Engineer: The target is an ATP-binding protein, with this sequence: MSEKLVIRKEATLEELDSILDAVEDFGEREDWPPAVLFKAKLAIEEMGINVAKHGRVDKAPHIEITVTSDPDALTIGIEDDGRPFDPLHDAPPPDLTSPIEDRPIGGLGIHFVREMMDEMTYRHEDGKNCLALTLNRVE

The starting nanobody, numbered sequentially along its chain, is: QVQLVETGGGLVQPGGSLRLSCTASGFTIEGYYLTWYRQAPGKQRELVAVIADDNGRRNYTDSVRGRFTISRDNTKNMVYLQMNSLKPEDTAVYYCNVVGFGSWGQGTQVTVSS

Backbone model:
Amino acid sequence: MSEKLVIRKEATLEELDSILDAVEDFGEREDWPPAVLFKAKLAIEEMGINVAKHGRVDKAPHIEITVTSDPDALTIGIEDDGRPFDPLHDAPPPDLTSPIEDRPIGGLGIHFVREMMDEMTYRHEDGKNCLALTLNRVE
Amino acid sequence: QVQLVETGGGLVQPGGSLRLSCTASGFTIEGYYLTWYRQAPGKQRELVAVIADDNGRRNYTDSVRGRFTISRDNTKNMVYLQMNSLKPEDTAVYYCNVVGFGSWGQGTQVTVSS
Repeated sequence: MSEKLVIRKEATLEELDSILDAVEDFGEREDWPPAVLFKAKLAIEEMGINVAKHGRVDKAPHIEITVTSDPDALTIGIEDDGRPFDPLHDAPPPDLTSPIEDRPIGGLGIHFVREMMDEMTYRHEDGKNCLALTLNRVE
Repeated sequence: QVQLVETGGGLVQPGGSLRLSCTASGFTIEGYYLTWYRQAPGKQRELVAVIADDNGRRNYTDSVRGRFTISRDNTKNMVYLQMNSLKPEDTAVYYCNVVGFGSWGQGTQVTVSS
């Protein structure tokens, strides 16, 4: 039977700290390997900061984090009601050969998350950005 | 050609310290996420530390938090890992990397004798 954690907050840096604490507690209860817990927290932090940055108009967007813990893998759902943003297509890839002034501004944390995750998918539904991240629990 | 070369490994007693260095050539590290990984014998390579591109945020795996410090010197094009209070469990080959680099250097061996 899978276990699930659902957290709904405003996407602010203060609320992100509380989200990360809850994920740590959940991962400890679920006996996640330390490397998996580390990657999950990093991914949630990077994507949460990204959501906070993209919800700029007058108010922080709302963010919902869903963590589903299965014996073989965990799935992290990240939904926000901010401006549409597809991190898989809207964040330019790193370019190690270009001068610093020609490199993409922002979004590099997203590429770090892509390197850490076993799977990363995006959809936009019902006015929400819906991101799904998968980490296998087998090293 | 883009290269990352790790140095500074060695044999050290438990409780000792080492400082690992990573020299980048063929590109500038400024603006990139920089990482240290390690691979112990018979284990998969694991992420140890990361330093972010835009605000210098640093994150560490729990087993090294409080003992290891990742840092960067963009003017020298170098990445560092200061390792204090070393334990036998820290014995591994250590690799630096840049997000998006796509390949690994030879790494530097750290051995903590017990």

Analyst: Every structure and every effect on binding here comes from computational prediction, not measurement.

Engineer: What does V99I do in the binder's CDR3?

Analyst: V99 rests against the target's H111 and F112. The mutant is predicted to bind about as well as the start, so valine stays. Isoleucine keeps those contacts and also reaches target E115, apparently to little benefit.

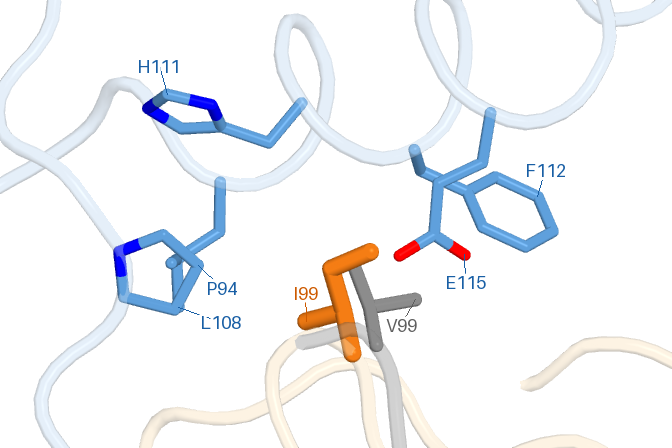
V99I beside target H111, F112 and E115, with the old side chain gray, the new one orange and target residues blue. These views use one predicted model apiece and draw its polar contacts as dashes; a bond that most other predictions lack is treated as absent in the text.

Engineer: And A52R, in CDR2?

Analyst: A52 has no consistent contact with the target. Predicted binding is better with arginine, and this mutant becomes the baseline. R52 forms salt bridges to target E45 and E46, so reaching that acidic patch probably helps. Binder R57 also gains a bridge to target D17 and leaves I49.

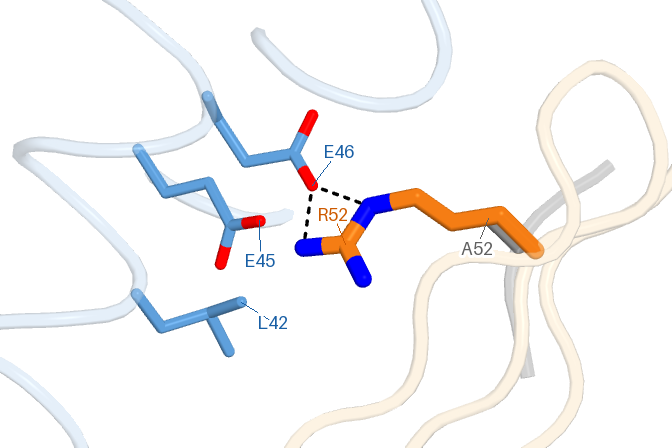
A52R with target L42, E45 and E46.

Engineer: What about T28S in CDR1?

Analyst: T28 hydrogen-bonds to target R103 through both backbone and side chain. Predicted binding hardly changes, and threonine is kept. Serine retains only the backbone bond, suggesting that the side-chain bond matters little.

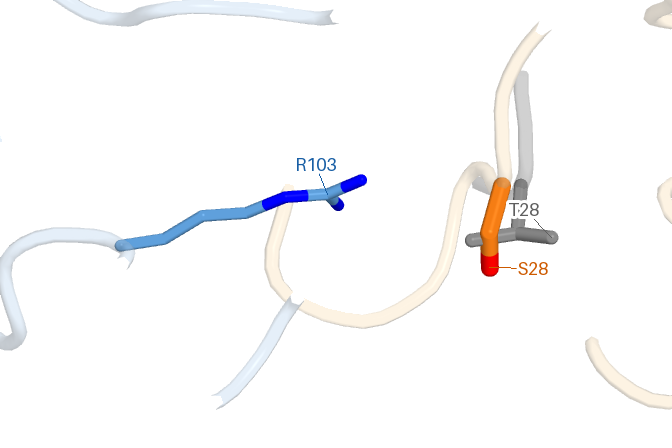
T28S with target R103.

Engineer: How does Y33Q fare?

Analyst: Y33, in CDR1, hydrogen-bonds to target E46 and lies against E46, L108, G109 and F112. The mutant is predicted to bind worse and is set aside. It has no reliable bound structure. Glutamine can hydrogen-bond, but probably cannot replace the ring's broad hydrophobic face.

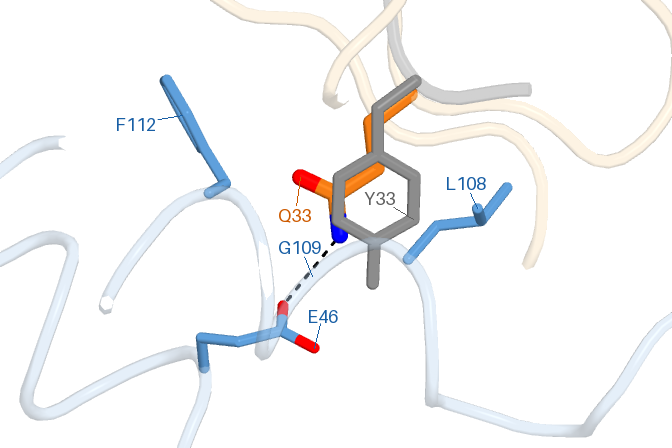
Y33Q with target E46, L108, G109 and F112.

Engineer: What happens with V50G?

Analyst: This CDR2 valine touches target L42 and F112. With glycine, predicted binding is far worse, so V50 stays. The binder cannot be placed with confidence. Removing the side chain likely leaves a hydrophobic gap and may loosen the binder's own strand.

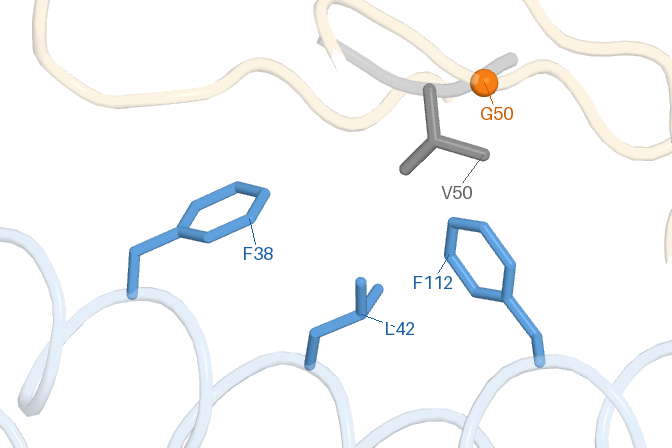
V50G with target F38, L42 and F112.

Engineer: And Y33R/R52I together?

Analyst: Y33 bonds to target E46 and covers L108, G109 and F112, while R52 pairs with E45 and E46. The double mutant is predicted to bind far worse, and neither mutation is kept. No dependable pose emerges. Lost aromatic packing and lost salt bridges could both contribute, but their shares cannot be separated.

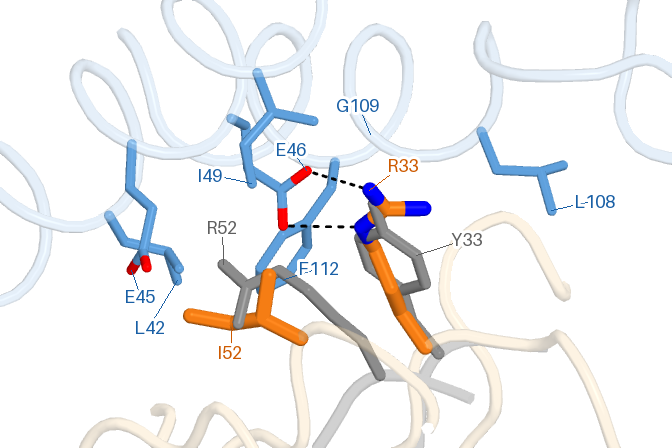
Y33R/R52I with target E45, E46, L108 and F112.

Engineer: What does V99Y give?

Analyst: The baseline's V99 meets target H111 and F112. Tyrosine is expected to bind worse, so valine remains. The ring contacts target P94, L108 and F112 but not H111. Binder Y33 loses L108, while R52 gains packing against target E45. The bulkier residue may be competing with Y33 for space.

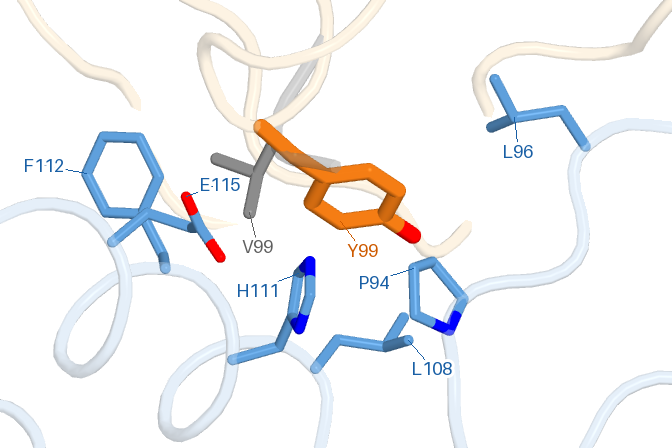
V99Y with target P94, L108, H111 and F112.

Engineer: How about E30I in CDR1?

Analyst: E30 lies against target I100, and its backbone hydrogen-bonds to R103. The prediction is essentially a tie, leaving the baseline as it is. Isoleucine preserves both interactions, though binder T28 loses its backbone bond to R103. The charge here seems unimportant.

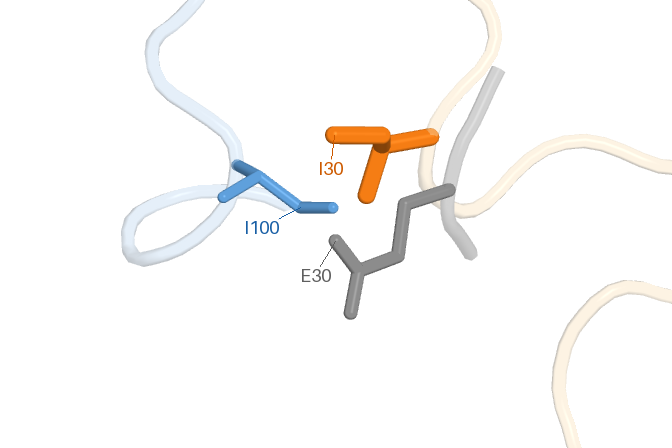
E30I with target I100.

Engineer: What about N59M in CDR2?

Analyst: N59 sits against target F38 and L42 and hydrogen-bonds to E45. Methionine makes predicted binding far worse and is dropped. Its contacts are uncertain because no trustworthy pose is found. A longer side chain without the polar amide may fit poorly where hydrophobic and acidic surfaces meet.

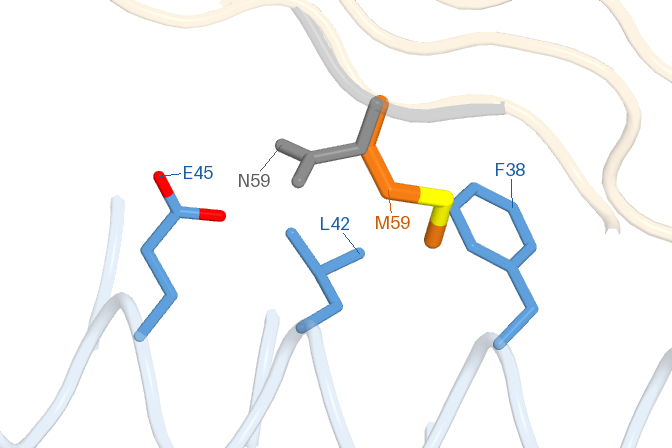
N59M laid onto the earlier design's pose, with target F38, L42 and E45.

Engineer: What comes of Y32E/N55E?

Analyst: Y32, in CDR1, touches target L96, R103 and L108, and hydrogen-bonds to R103 and the D95 backbone. N55, in CDR2, only grazes target I49. The pair is predicted to bind better, and both mutations enter the baseline. E32 makes a salt bridge to R103, while E55 has no stable contact. Elsewhere, binder T28 loses its backbone bond to R103, E30 its packing against target I100, and D54 its bridge to target K53. The new bridge may help, or shedding the ring may, but neither mutation can be credited alone.

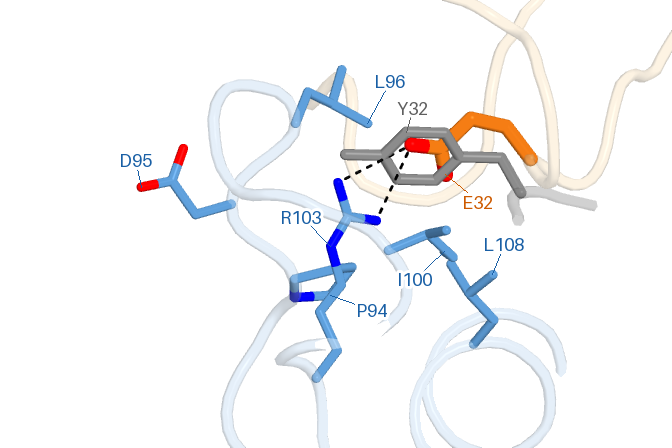
Y32E with target D95, L96, R103 and L108.

Engineer: And F101L in CDR3?

Analyst: F101 leans on L96, in a target loop. Leucine gives better predicted binding and is carried forward. It touches the same L96, while binder R57 loses a salt bridge to target E45. These contacts do not explain the gain.

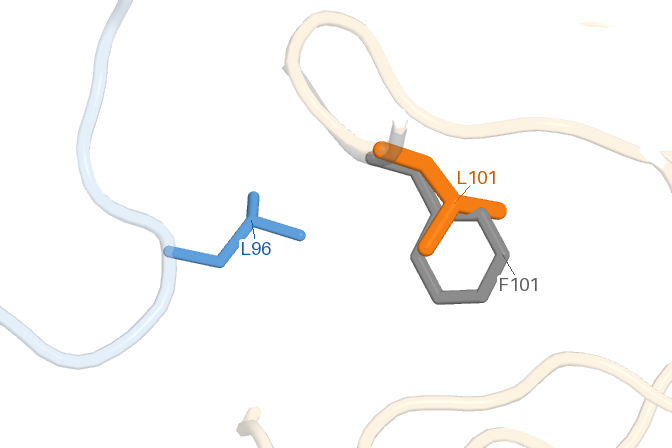
F101L with target L96.

Engineer: What does V98L do nearby?

Analyst: V98 also rests against target L96. This mutant is predicted to bind far worse, so valine stays. Leucine only brushes L96, binder F27 loses that residue, and R57 loses its bridge to target E46. Binder E30 and E32 gain contacts with target I100 and L96, respectively. The extra bulk may disturb how the binder's loops sit together.

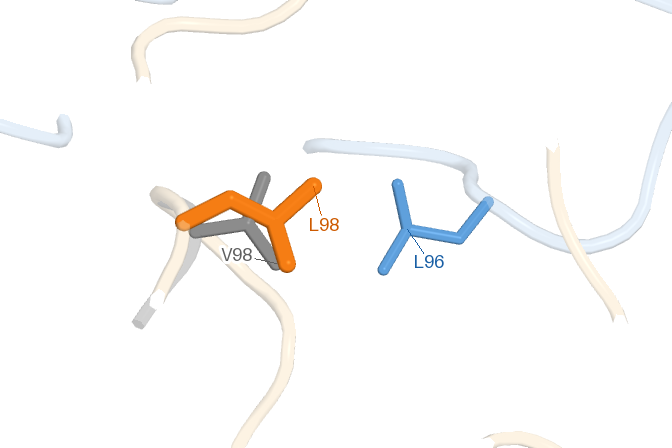
V98L with target L96.

Engineer: What if R52A restores the original alanine?

Analyst: R52 is bridging to target E45 and E46. The reversal worsens predicted binding, so arginine is retained. Alanine makes no lasting contact. Binder T28 and E30 pick up target I100, and T28 regains its backbone bond to R103, but these apparently cannot compensate.

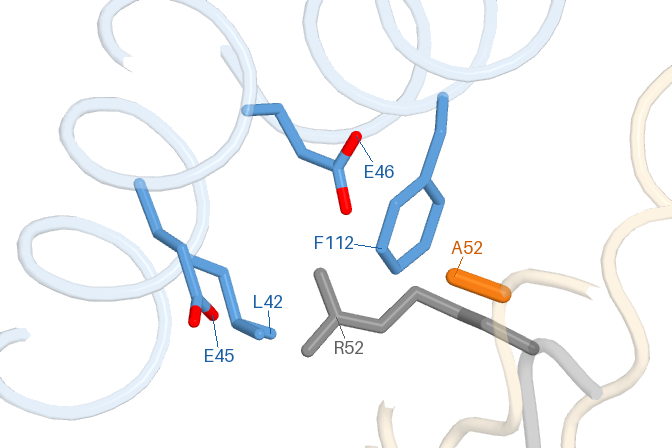
R52A with target L42, E45, E46 and F112.

Engineer: And R52Y?

Analyst: That replaces the same arginine, paired with target E45 and E46. The mutant is predicted to bind about equally well, and the baseline keeps R52. Tyrosine settles against target F112 instead. Binder R57 bridges to E45, T28 regains its backbone bond to target R103, and E32 touches target L96, while Y33 and V50 lose packing against target E46 and L42, respectively. Position 52 seems to need a side chain that reaches the target, through either charge or aromatic contact.

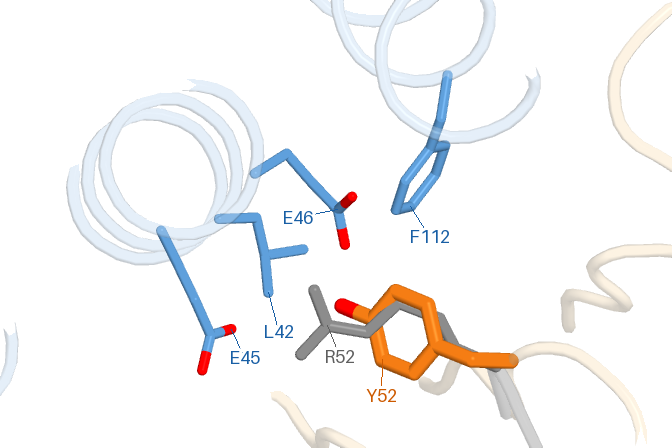
R52Y with target L42, E45, E46 and F112.

Engineer: How does E32G turn out?

Analyst: E32 holds a salt bridge to target R103. With glycine the design is predicted to bind better, making it the new baseline. G32 just skims target L108, and binder V98 loses contact with target L96, so the contacts offer no explanation. The bridge appears dispensable, and less bulk or a more flexible backbone may suit CDR1.

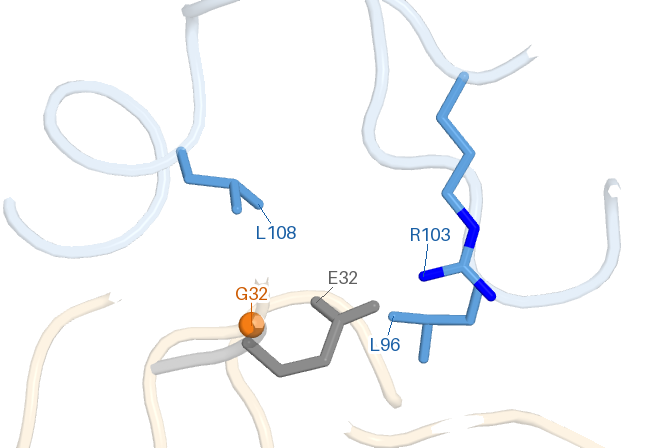
E32G with target L96, R103 and L108.

Engineer: What about V99A?

Analyst: V99 still contacts target H111 and F112. Predicted binding is far worse with alanine, which is not adopted. It keeps only F112, and binder L47 loses that residue. Binder R65 comes near the like-charged target K41, although N59 regains its bond to target E45 and V98 its contact with target L96. Alanine probably underfills a site suited to a medium, branched side chain.

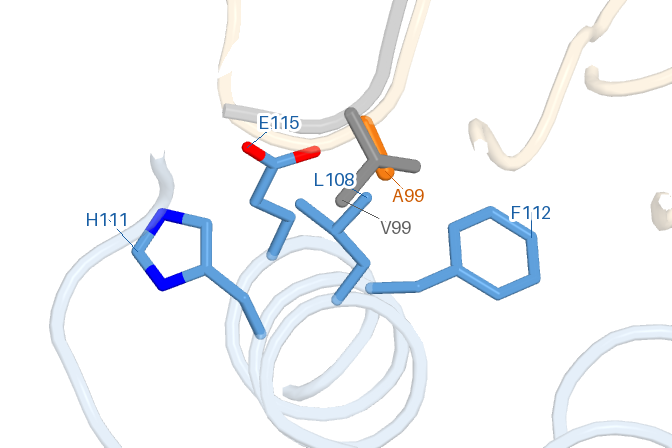
V99A with target L108, H111, F112 and E115.

Engineer: And E30I on the present baseline?

Analyst: E30 now makes only glancing contact with target I100 and R103. There is no appreciable change in predicted binding, so glutamate stays. Isoleucine packs against I100, but that contact again seems to add little.

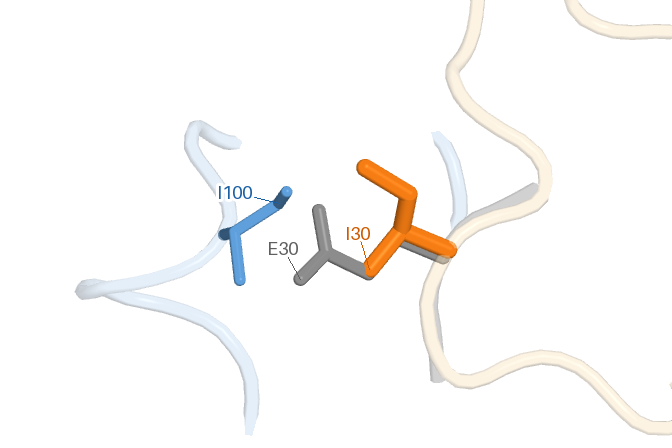
E30I with target I100.

Engineer: Which design is best overall?

Analyst: The one carrying Y32G/A52R/N55E/F101L is predicted to bind far better than the start, with a confidently modelled interface. Its sequence is: QVQLVETGGGLVQPGGSLRLSCTASGFTIEGGYLTWYRQAPGKQRELVAVIRDDEGRRNYTDSVRGRFTISRDNTKNMVYLQMNSLKPEDTAVYYCNVVGLGSWGQGTQVTVSS

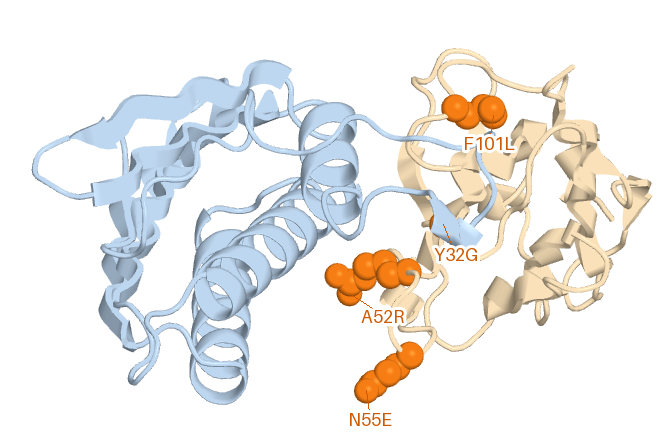
The whole final complex, with the target pale blue, the binder pale orange and side chains that differ from the start as orange spheres.

Engineer: What does this target want from a binder?

Analyst: The predictions favor close hydrophobic packing on the target's helices around F38, L42, L108 and F112, with polar partners for the adjacent E45 and E46. On the binder, that means tyrosine at 33, valine at 50, a compact polar asparagine at 59, and valine or isoleucine at 99. Position 52 does best with reach, from arginine or tyrosine. Binder T35, L47 and T61 add packing, and the G100 backbone bonds to target E115, though no mutation tests these.

Near the target's loop residues L96 and R103, the predictions favor valine at binder position 98, leucine at 101 and glycine at 32. Positions 28 and 30 tolerate the substitutions tried, and the contribution of E55 is unresolved. The changes to avoid are shrinking 50, 52 or 99 to a minimal side chain, replacing the ring at 33 with a flexible polar chain, and adding bulk through methionine at 59, leucine at 98 or tyrosine at 99.